# Side-chain changes in a nanobody against a DUF1289 protein

The DUF1289 domain-containing protein from Rhodobacterales poses a mixed chemical problem. The site combines a helical surface, carrying both aliphatic and polar residues, with an acidic, proline-containing tail. A binder has to cover nonpolar surface while compensating any polar groups that it takes away from water.

The target sequence, possibly one domain of the protein: MGKLPSPCIDVCKYKRAGHCIACSMTKPQKKAFKQIKVAEQRAGFVQLVMAQQAVMGKFPAWPEVYARKCRKKGVAPPDLPEG

The starting nanobody: QVQLVESGGGMVQPGGSLRLSCAASGFSVSKYPMSWVRRAPGKGPEWVSTILQRGNLTSYADSVKGRFTISRDNAKNTLYLQMNSLKPEDTALYYCARIGRSGGGGIEVHWGQGTQVTVSS

In silico complex, binder last:
Amino acid sequence: MGKLPSPCIDVCKYKRAGHCIACSMTKPQKKAFKQIKVAEQRAGFVQLVMAQQAVMGKFPAWPEVYARKCRKKGVAPPDLPEG
Amino acid sequence: QVQLVESGGGMVQPGGSLRLSCAASGFSVSKYPMSWVRRAPGKGPEWVSTILQRGNLTSYADSVKGRFTISRDNAKNTLYLQMNSLKPEDTALYYCARIGRSGGGGIEVHWGQGTQVTVSS
Repeated sequence: MGKLPSPCIDVCKYKRAGHCIACSMTKPQKKAFKQIKVAEQRAGFVQLVMAQQAVMGKFPAWPEVYARKCRKKGVAPPDLPEG
Repeated sequence: QVQLVESGGGMVQPGGSLRLSCAASGFSVSKYPMSWVRRAPGKGPEWVSTILQRGNLTSYADSVKGRFTISRDNAKNTLYLQMNSLKPEDTALYYCARIGRSGGGGIEVHWGQGTQVTVSS
């Protein structure tokens, strides 16, 4: 079982108050993800990024592109609780 | 009926502190990612902080790290934002938000009405 990949999908345009328009991460968040090795912490970080996307602005392609990255690693993207 | 009611805003001098509250009803704050978001005059929403539904995993915008602390009290069903060392650029309408999946699989955000924070000499 592989590790969850970075939420970054290589758009990297930080035009929403320092947040990427696609993944919603800031540059420090992108760097911080690289340093997280524990699977549960990586999943939690991706969930935090998904929550950021919901409030900062969605990028329509992100869910499909990220899911493809996850499939290449043999993992599933983290989910959010049903409302 | 999901409801979020923010309170605790006000006017404060630079360097001062405020604690914002977000009283939730219709759901448990312990079961959802919860965020604080602010909107300064003439600007779009700016994410401030998130706390996950599991553990105490939190994240903060770079502009508030070390100064703001997100927390929740599950018994009171309330989300908090402790704001210290306040600066004029923190002036904004502060909202709490609940993030979850819609029944159709998309992402749904429920917002409060906001509480005003004004940092001025």

Residues are numbered sequentially along each chain, without an antibody numbering scheme. All structures and binding effects here are computed rather than measured, and may be mistaken. Each design is compared with its parent, the best design up to that point.

## T50R

T50R, in CDR2, is predicted to weaken binding. The parent's Thr50 rests against target Leu48, whereas the arginine design cannot be placed reliably on the target. A long, charged side chain probably suits this nonpolar spot poorly, and threonine stays.

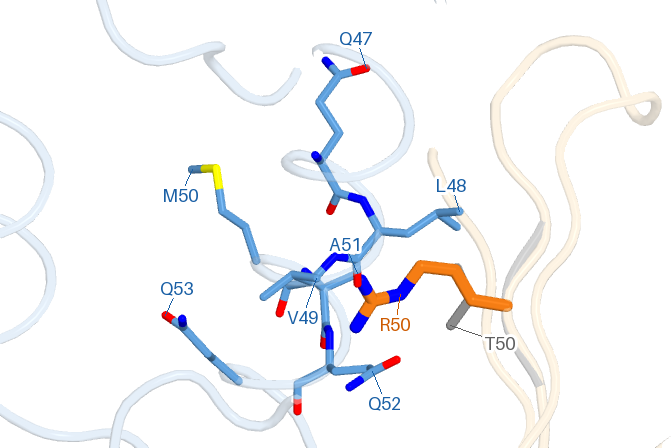
T50R overlaid on the parent's pose near target Leu48 and Ala51, with the old side chain gray, the new one orange and target residues blue. Only one of the repeated predictions is pictured each time, with dashes for its possible hydrogen bonds; the text counts only contacts that most of the models share.

## I99A

I99A, in CDR3, leaves predicted binding about the same. Ile99 spans target Ala51, Ala54 and Val55, while alanine reaches only Ala51. New contacts elsewhere may compensate, including a hydrogen bond from binder Arg98 to the backbone of target Gly83. The parent is retained.

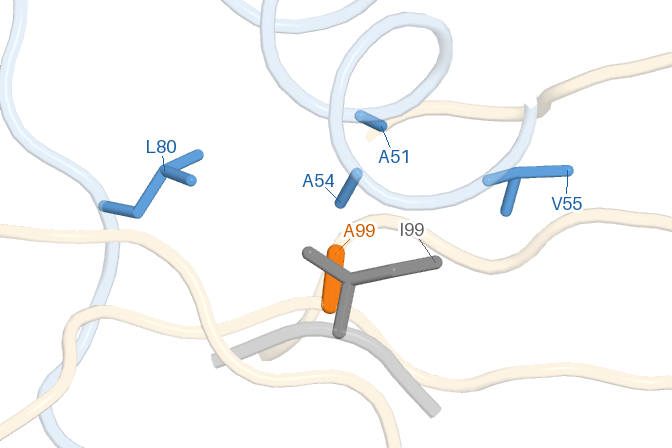
I99A beside target Ala51, Ala54, Val55 and Leu80.

## L57F

L57F is predicted to stabilize the complex greatly. Leu57, in CDR2, lies against target Gly44 and Leu48; phenylalanine covers Glu40, Gln41 and Gly44. Glycine leaves a flat patch on a helix, which plausibly suits an aromatic ring. Binder Arg54 also gains a hydrogen bond to target Gln47, while binder Ser59 loses one to target Gln29. Phe57 is carried forward.

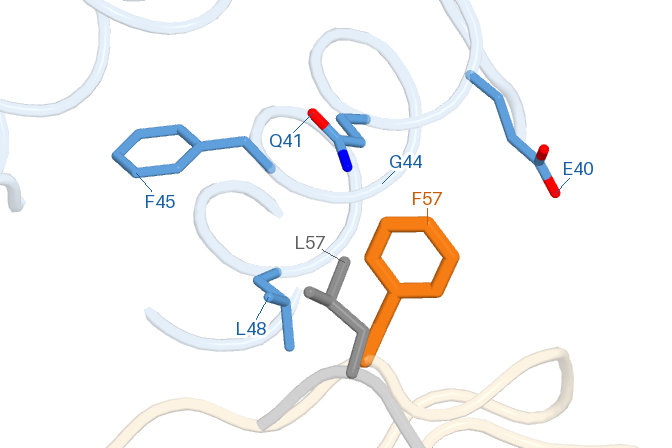
L57F beside target Glu40, Gln41, Gly44 and Leu48.

## Q53L

By the score, Q53L is far inferior. Gln53 in CDR2 sits against target Pro81, which leucine only grazes. Binder Tyr32 also loses its packing with target Glu82, and binder Arg54 its hydrogen bond to target Gln47. Glutamine may help arrange its neighbors, and it stays.

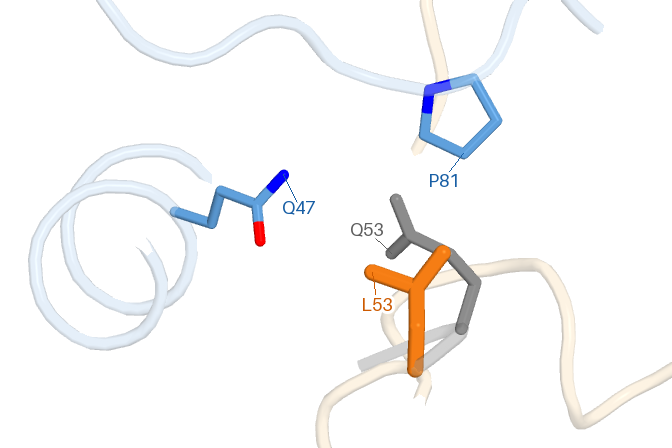
Q53L with target Gln47 and Pro81.

## G100D

G100D, in CDR3, is predicted to strengthen binding. Glycine hardly meets target Pro81, whereas aspartate rests on the terminal Gly83, and binder Val109 gains contact with target Val55. Charge attraction is an unlikely cause beside an acidic tail; replacing glycine may instead steady the loop. This design becomes the parent.

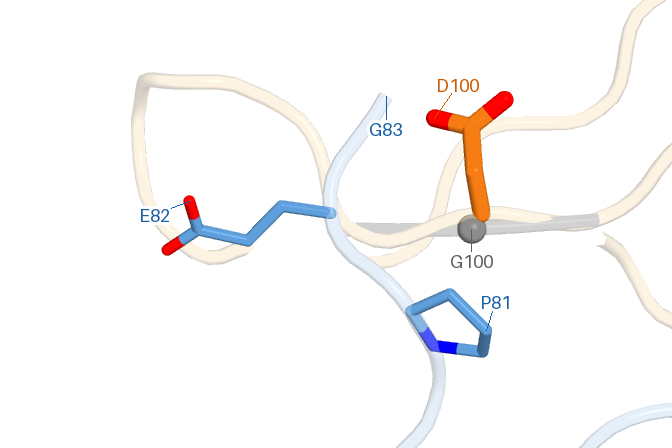
G100D near target Pro81, Glu82 and Gly83.

## S35W

S35W is predicted to destabilize the complex severely. Ser35, at the end of CDR1, just brushes target Val55, and with tryptophan no dependable binding arrangement emerges. There is probably too little room for an indole ring, so light contact need not mean an empty pocket. Serine stays.

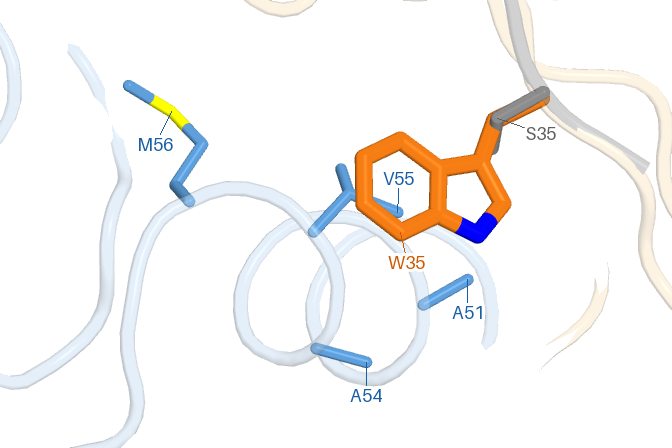
S35W overlaid on the parent's pose near target Ala51, Ala54, Val55 and Met56.

## F57I

F57I is far inferior by the score. The parent's ring covers target Glu40, Gln41 and Gly44, while the placement of the isoleucine design is uncertain. Since leucine also ranks well below phenylalanine, a broad, flat shape seems to matter beyond hydrophobicity. Phe57 remains.

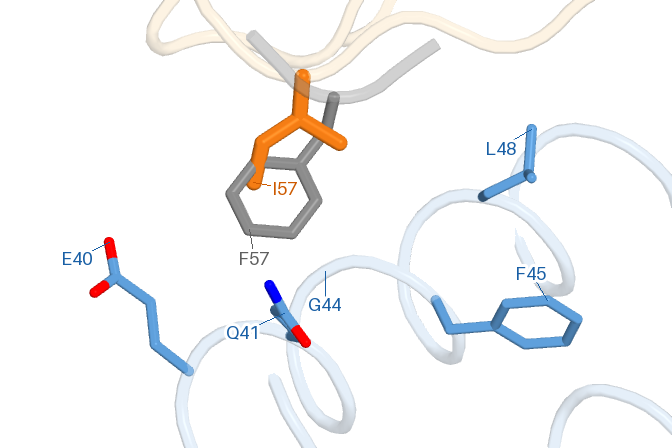
F57I with target Glu40, Gln41, Gly44 and Leu48.

## T50I/L52F

Together, T50I/L52F are predicted to weaken binding sharply. In the parent, both CDR2 residues touch target Leu48, and Leu52 also meets target Gly44 and Gln47. The new design has no trustworthy pose. Extra bulk may crowd the helix, though either change could be responsible, and neither is kept.

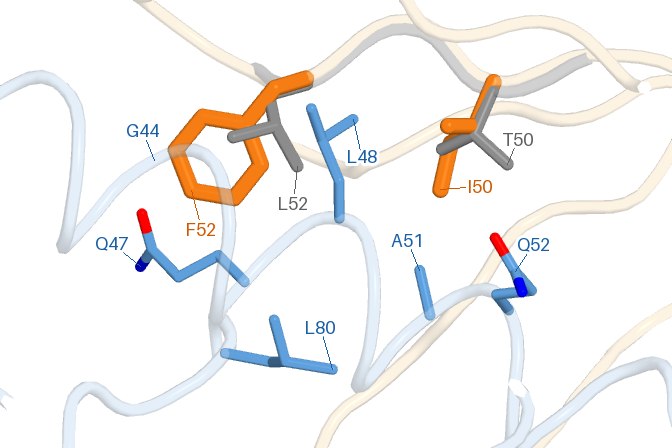
T50I/L52F overlaid on the parent's pose near target Gly44, Gln47 and Leu48.

## R54D/D100A

R54D/D100A is about level with the parent by the score. Binder Arg54 forms a salt bridge with target Glu40 and a hydrogen bond to Gln47; aspartate gives up both and puts a negative charge near Glu40. Binder Ala100 only skims the tail, where Asp100 rests on target Gly83. A new hydrogen bond from binder Gln53 to target Gln47 may offset these losses. The parent stands.

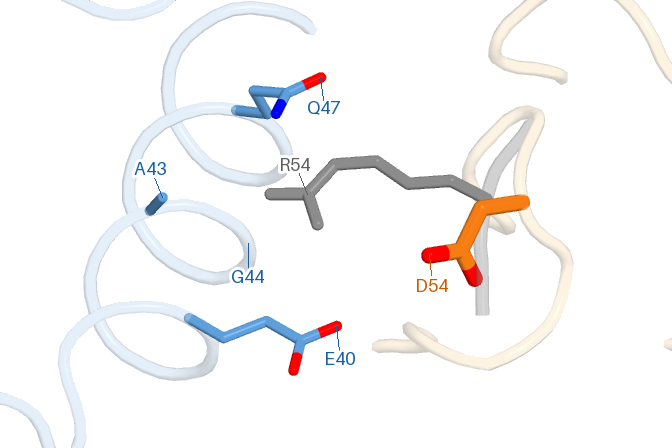
R54D near target Glu40, Ala43, Gly44 and Gln47.

## Y32V

Y32V, in CDR1, is predicted to destabilize the complex greatly. Tyr32 lies against target Pro81 and Gly83 and hydrogen-bonds to the Glu82 backbone, while valine makes no lasting contact. Among other losses, binder Arg101 gives up its backbone hydrogen bond with target Gly83. Valine appears too short to hold the tail, and tyrosine stays.

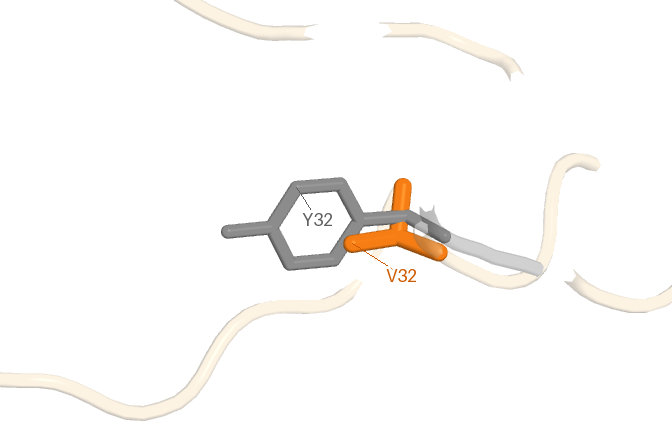
Y32V with the parent overlaid on the new pose and no target residue near enough to draw.

## K31R/Q53R

The pair K31R/Q53R is inferior by the score. In CDR1, Lys31 grazes target Pro81, whereas Arg31 reaches target Gly83; binder position 53 touches Pro81 in both designs. Despite some gains elsewhere, binder Tyr32 loses its contact with Pro81 and its hydrogen bond to target Glu82. That disturbance may outweigh the gains, but it cannot be assigned to one change. Both are dropped.

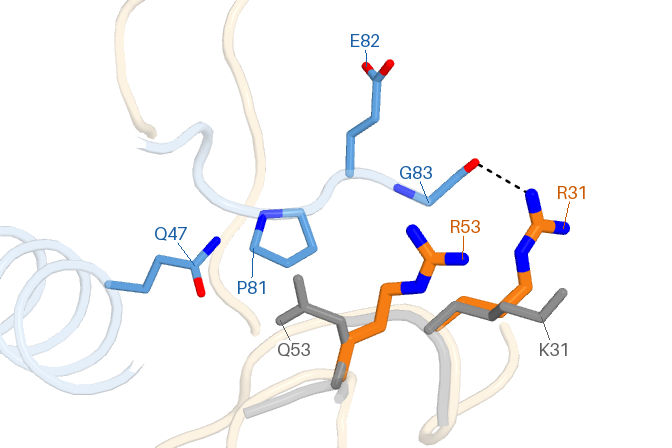
K31R/Q53R with target Gln47, Pro81, Glu82 and Gly83.

## D100S/I107L

D100S/I107L, both in CDR3, is predicted to stabilize the complex. Leu107 keeps isoleucine's contact with target Leu80 and its backbone hydrogen bond to target Lys58, and adds packing against Ala54. Binder Ser100 touches the tail more lightly than aspartate, and binder Pro33 gains contact with target Leu80. Better nonpolar fit, less negative charge near the acidic tail, or both could explain the gain. The two changes pass into the new parent.

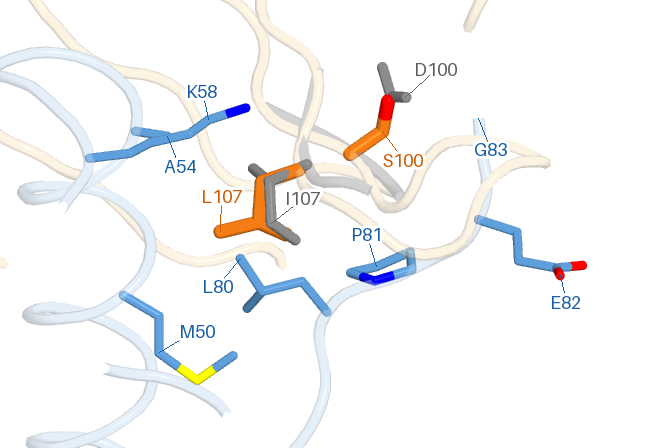
D100S/I107L with target Ala54, Lys58 and Leu80 through Gly83.

## P33V

Binding is predicted to weaken with P33V. Pro33 in CDR1 nestles against target Leu80 and Pro81, while valine makes only glancing contact with Ala51 and Leu80. Binder Tyr32 and Arg101 each lose a hydrogen bond to the tail's backbone, suggesting that the rigid proline organizes this region. Proline is retained.

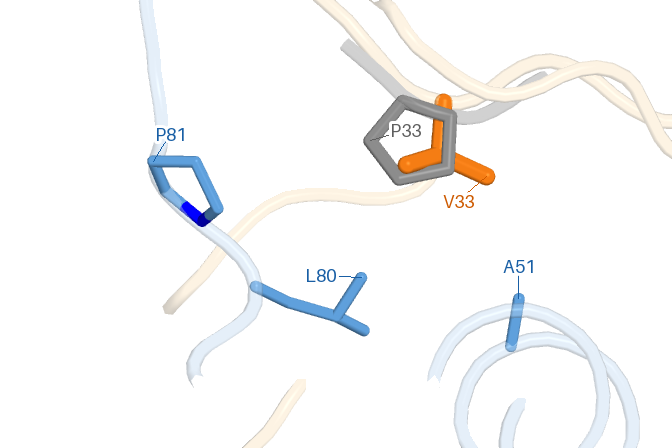
P33V beside target Ala51, Leu80 and Pro81.

## S35M/R101H

S35M/R101H is far inferior by the score. The parent's Arg101, in CDR3, forms a salt bridge with target Asp79 and pairs its backbone with those of Pro81 and Gly83. The new design docks differently: His101 meets target Val55 and Met56, and Met35 lies on target Leu48, whereas Ser35 brushes Val55. Lost tail contacts or added bulk at position 35 could drive the rearrangement. Neither change is kept.

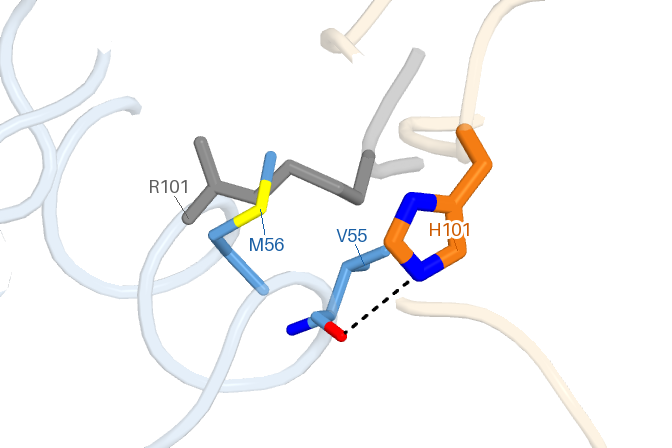
R101H near target Val55 and Met56, with the parent overlaid on the new pose.

## R98L

R98L is predicted to destabilize the complex. Arg98 in CDR3 scarcely reaches target Gly83, and leucine has no persistent contact, so direct interactions explain little. The effect may be indirect, since binder Tyr32 and Arg54 lose their hydrogen bonds to the target and binder Ile99 leaves target Ala51. Arginine stays.

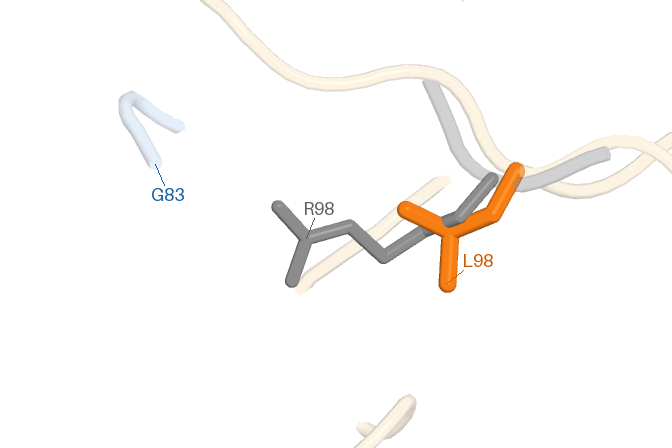
R98L near target Gly83.

## Y32G/R54Q

Y32G/R54Q is predicted to weaken binding greatly. Binder Gly32 keeps only a faint touch on target Pro81 in place of tyrosine's packing and hydrogen bond along the tail. Binder Gln54 loses arginine's bonds to target Glu40 and Gln47. Y32V makes the missing tyrosine the likelier cause, although this pair does not isolate it. The parent is unchanged.

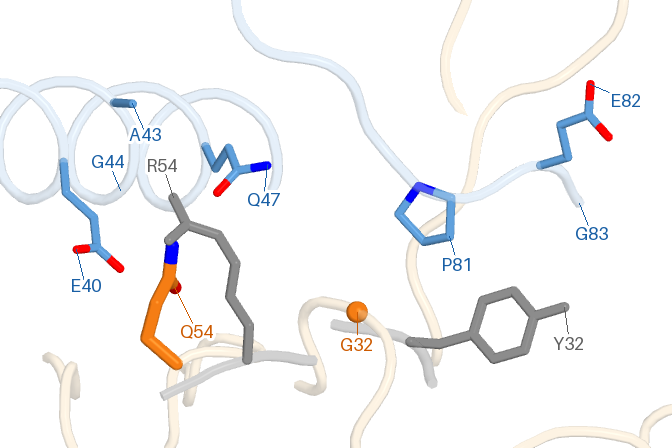
Y32G/R54Q with target Glu40, Gln47 and Pro81 through Gly83.

## A97F

By the score, A97F is much inferior. Ala97, at the base of CDR3, lightly touches target Val55; phenylalanine meets Leu48 instead, and the nanobody shifts. Its framework gains contacts, but its Pro33 loses target Leu80 and Pro81. The ring probably wedges the partners out of register, and alanine stays.

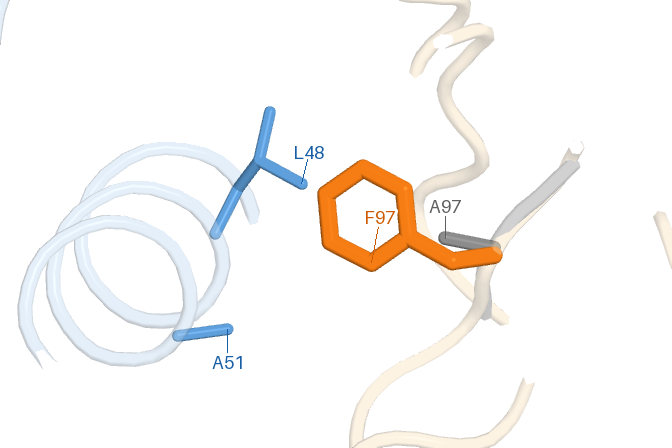
A97F near target Leu48 and Ala51, with the parent overlaid on the new pose.

## R54D/T58I

R54D/T58I makes little difference to predicted binding. Binder Asp54 loses arginine's bonds to target Glu40 and Gln47, while binder position 58 grazes target Leu48 with either side chain. Binder Phe57 gains contact with Leu48, which may compensate. The pair is not carried forward.

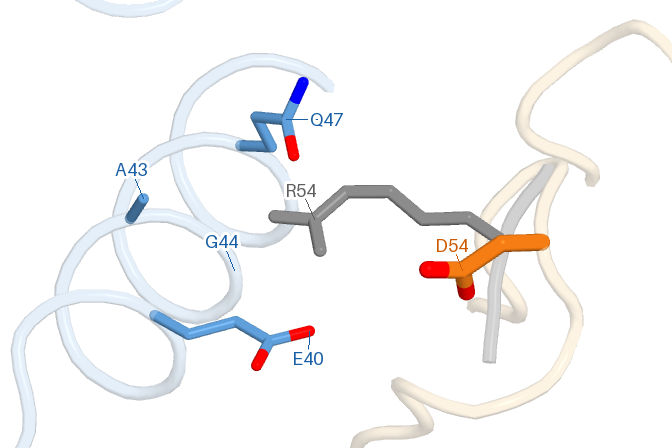
R54D with target Glu40, Ala43, Gly44 and Gln47.

## R54D/S100A

R54D/S100A roughly ties with the parent by the score. Binder Asp54 trades the salt bridge for a like charge near target Glu40, binder Ala100 skims the tail as serine does, and binder Phe57 again gains target Leu48. With R54D tolerated in three pairings, the salt bridge seems to add little, perhaps because water competes for both charges. The parent is kept.

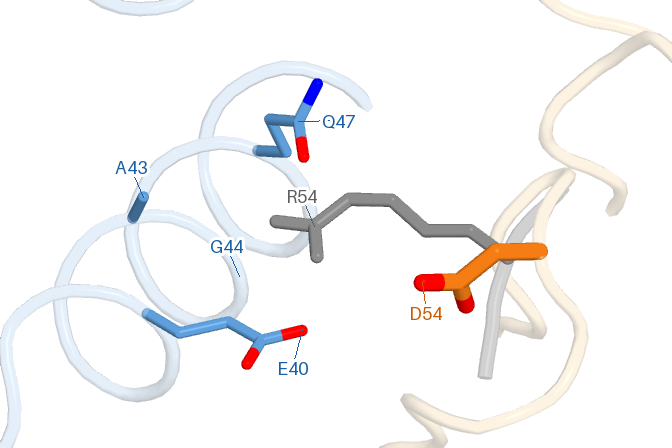
R54D beside target Glu40, Ala43, Gly44 and Gln47.

## The resulting design

The best design overall carries L57F/G100S/I107L and is far superior to the starting nanobody by the score, with a confidently predicted interface.

Its sequence: QVQLVESGGGMVQPGGSLRLSCAASGFSVSKYPMSWVRRAPGKGPEWVSTILQRGNFTSYADSVKGRFTISRDNAKNTLYLQMNSLKPEDTALYYCARISRSGGGGLEVHWGQGTQVTVSS

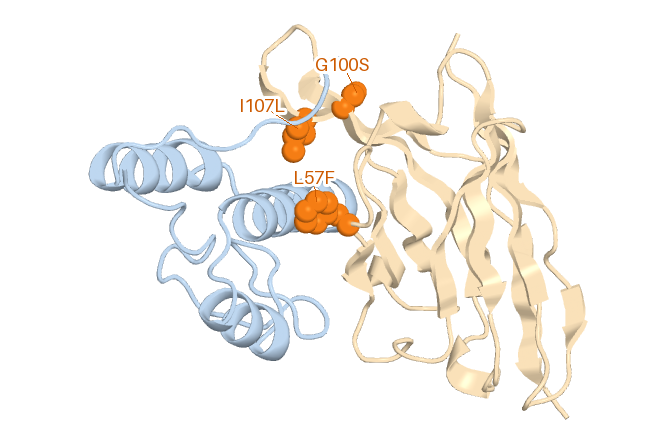
The whole final complex, with the target pale blue, the binder pale orange and side chains that differ from the start as orange spheres.

## What this target wants from a binder

Along the helix, the predictions favor closely fitted, mostly nonpolar side chains. Binder position 57 does best with an aromatic ring over target Gly44, while the moderately sized Thr50 and Leu52 cover target Leu48. Binder Leu107, favored together with Ser100, bridges target Ala54 and Leu80. Framework Val37, Trp47 and Trp111 also contact the target, but their importance is untested.

At the tail, the predictions favor keeping binder Tyr32 and Pro33 for ring packing and tyrosine's hydrogen bond, with Gln53 and Arg98 in apparent support. Binder Arg101 supplies a salt bridge and backbone pairing, though it is never changed alone. Position 100 seems to prefer a small residue other than glycine, and positions 54, 58 and 99 appear more forgiving.

The changes to avoid, by these predictions, are bulky side chains at binder positions 35 and 97, a long charged one at 50, an aliphatic one at 57, and substitutions that pull Tyr32 away from the target's tail.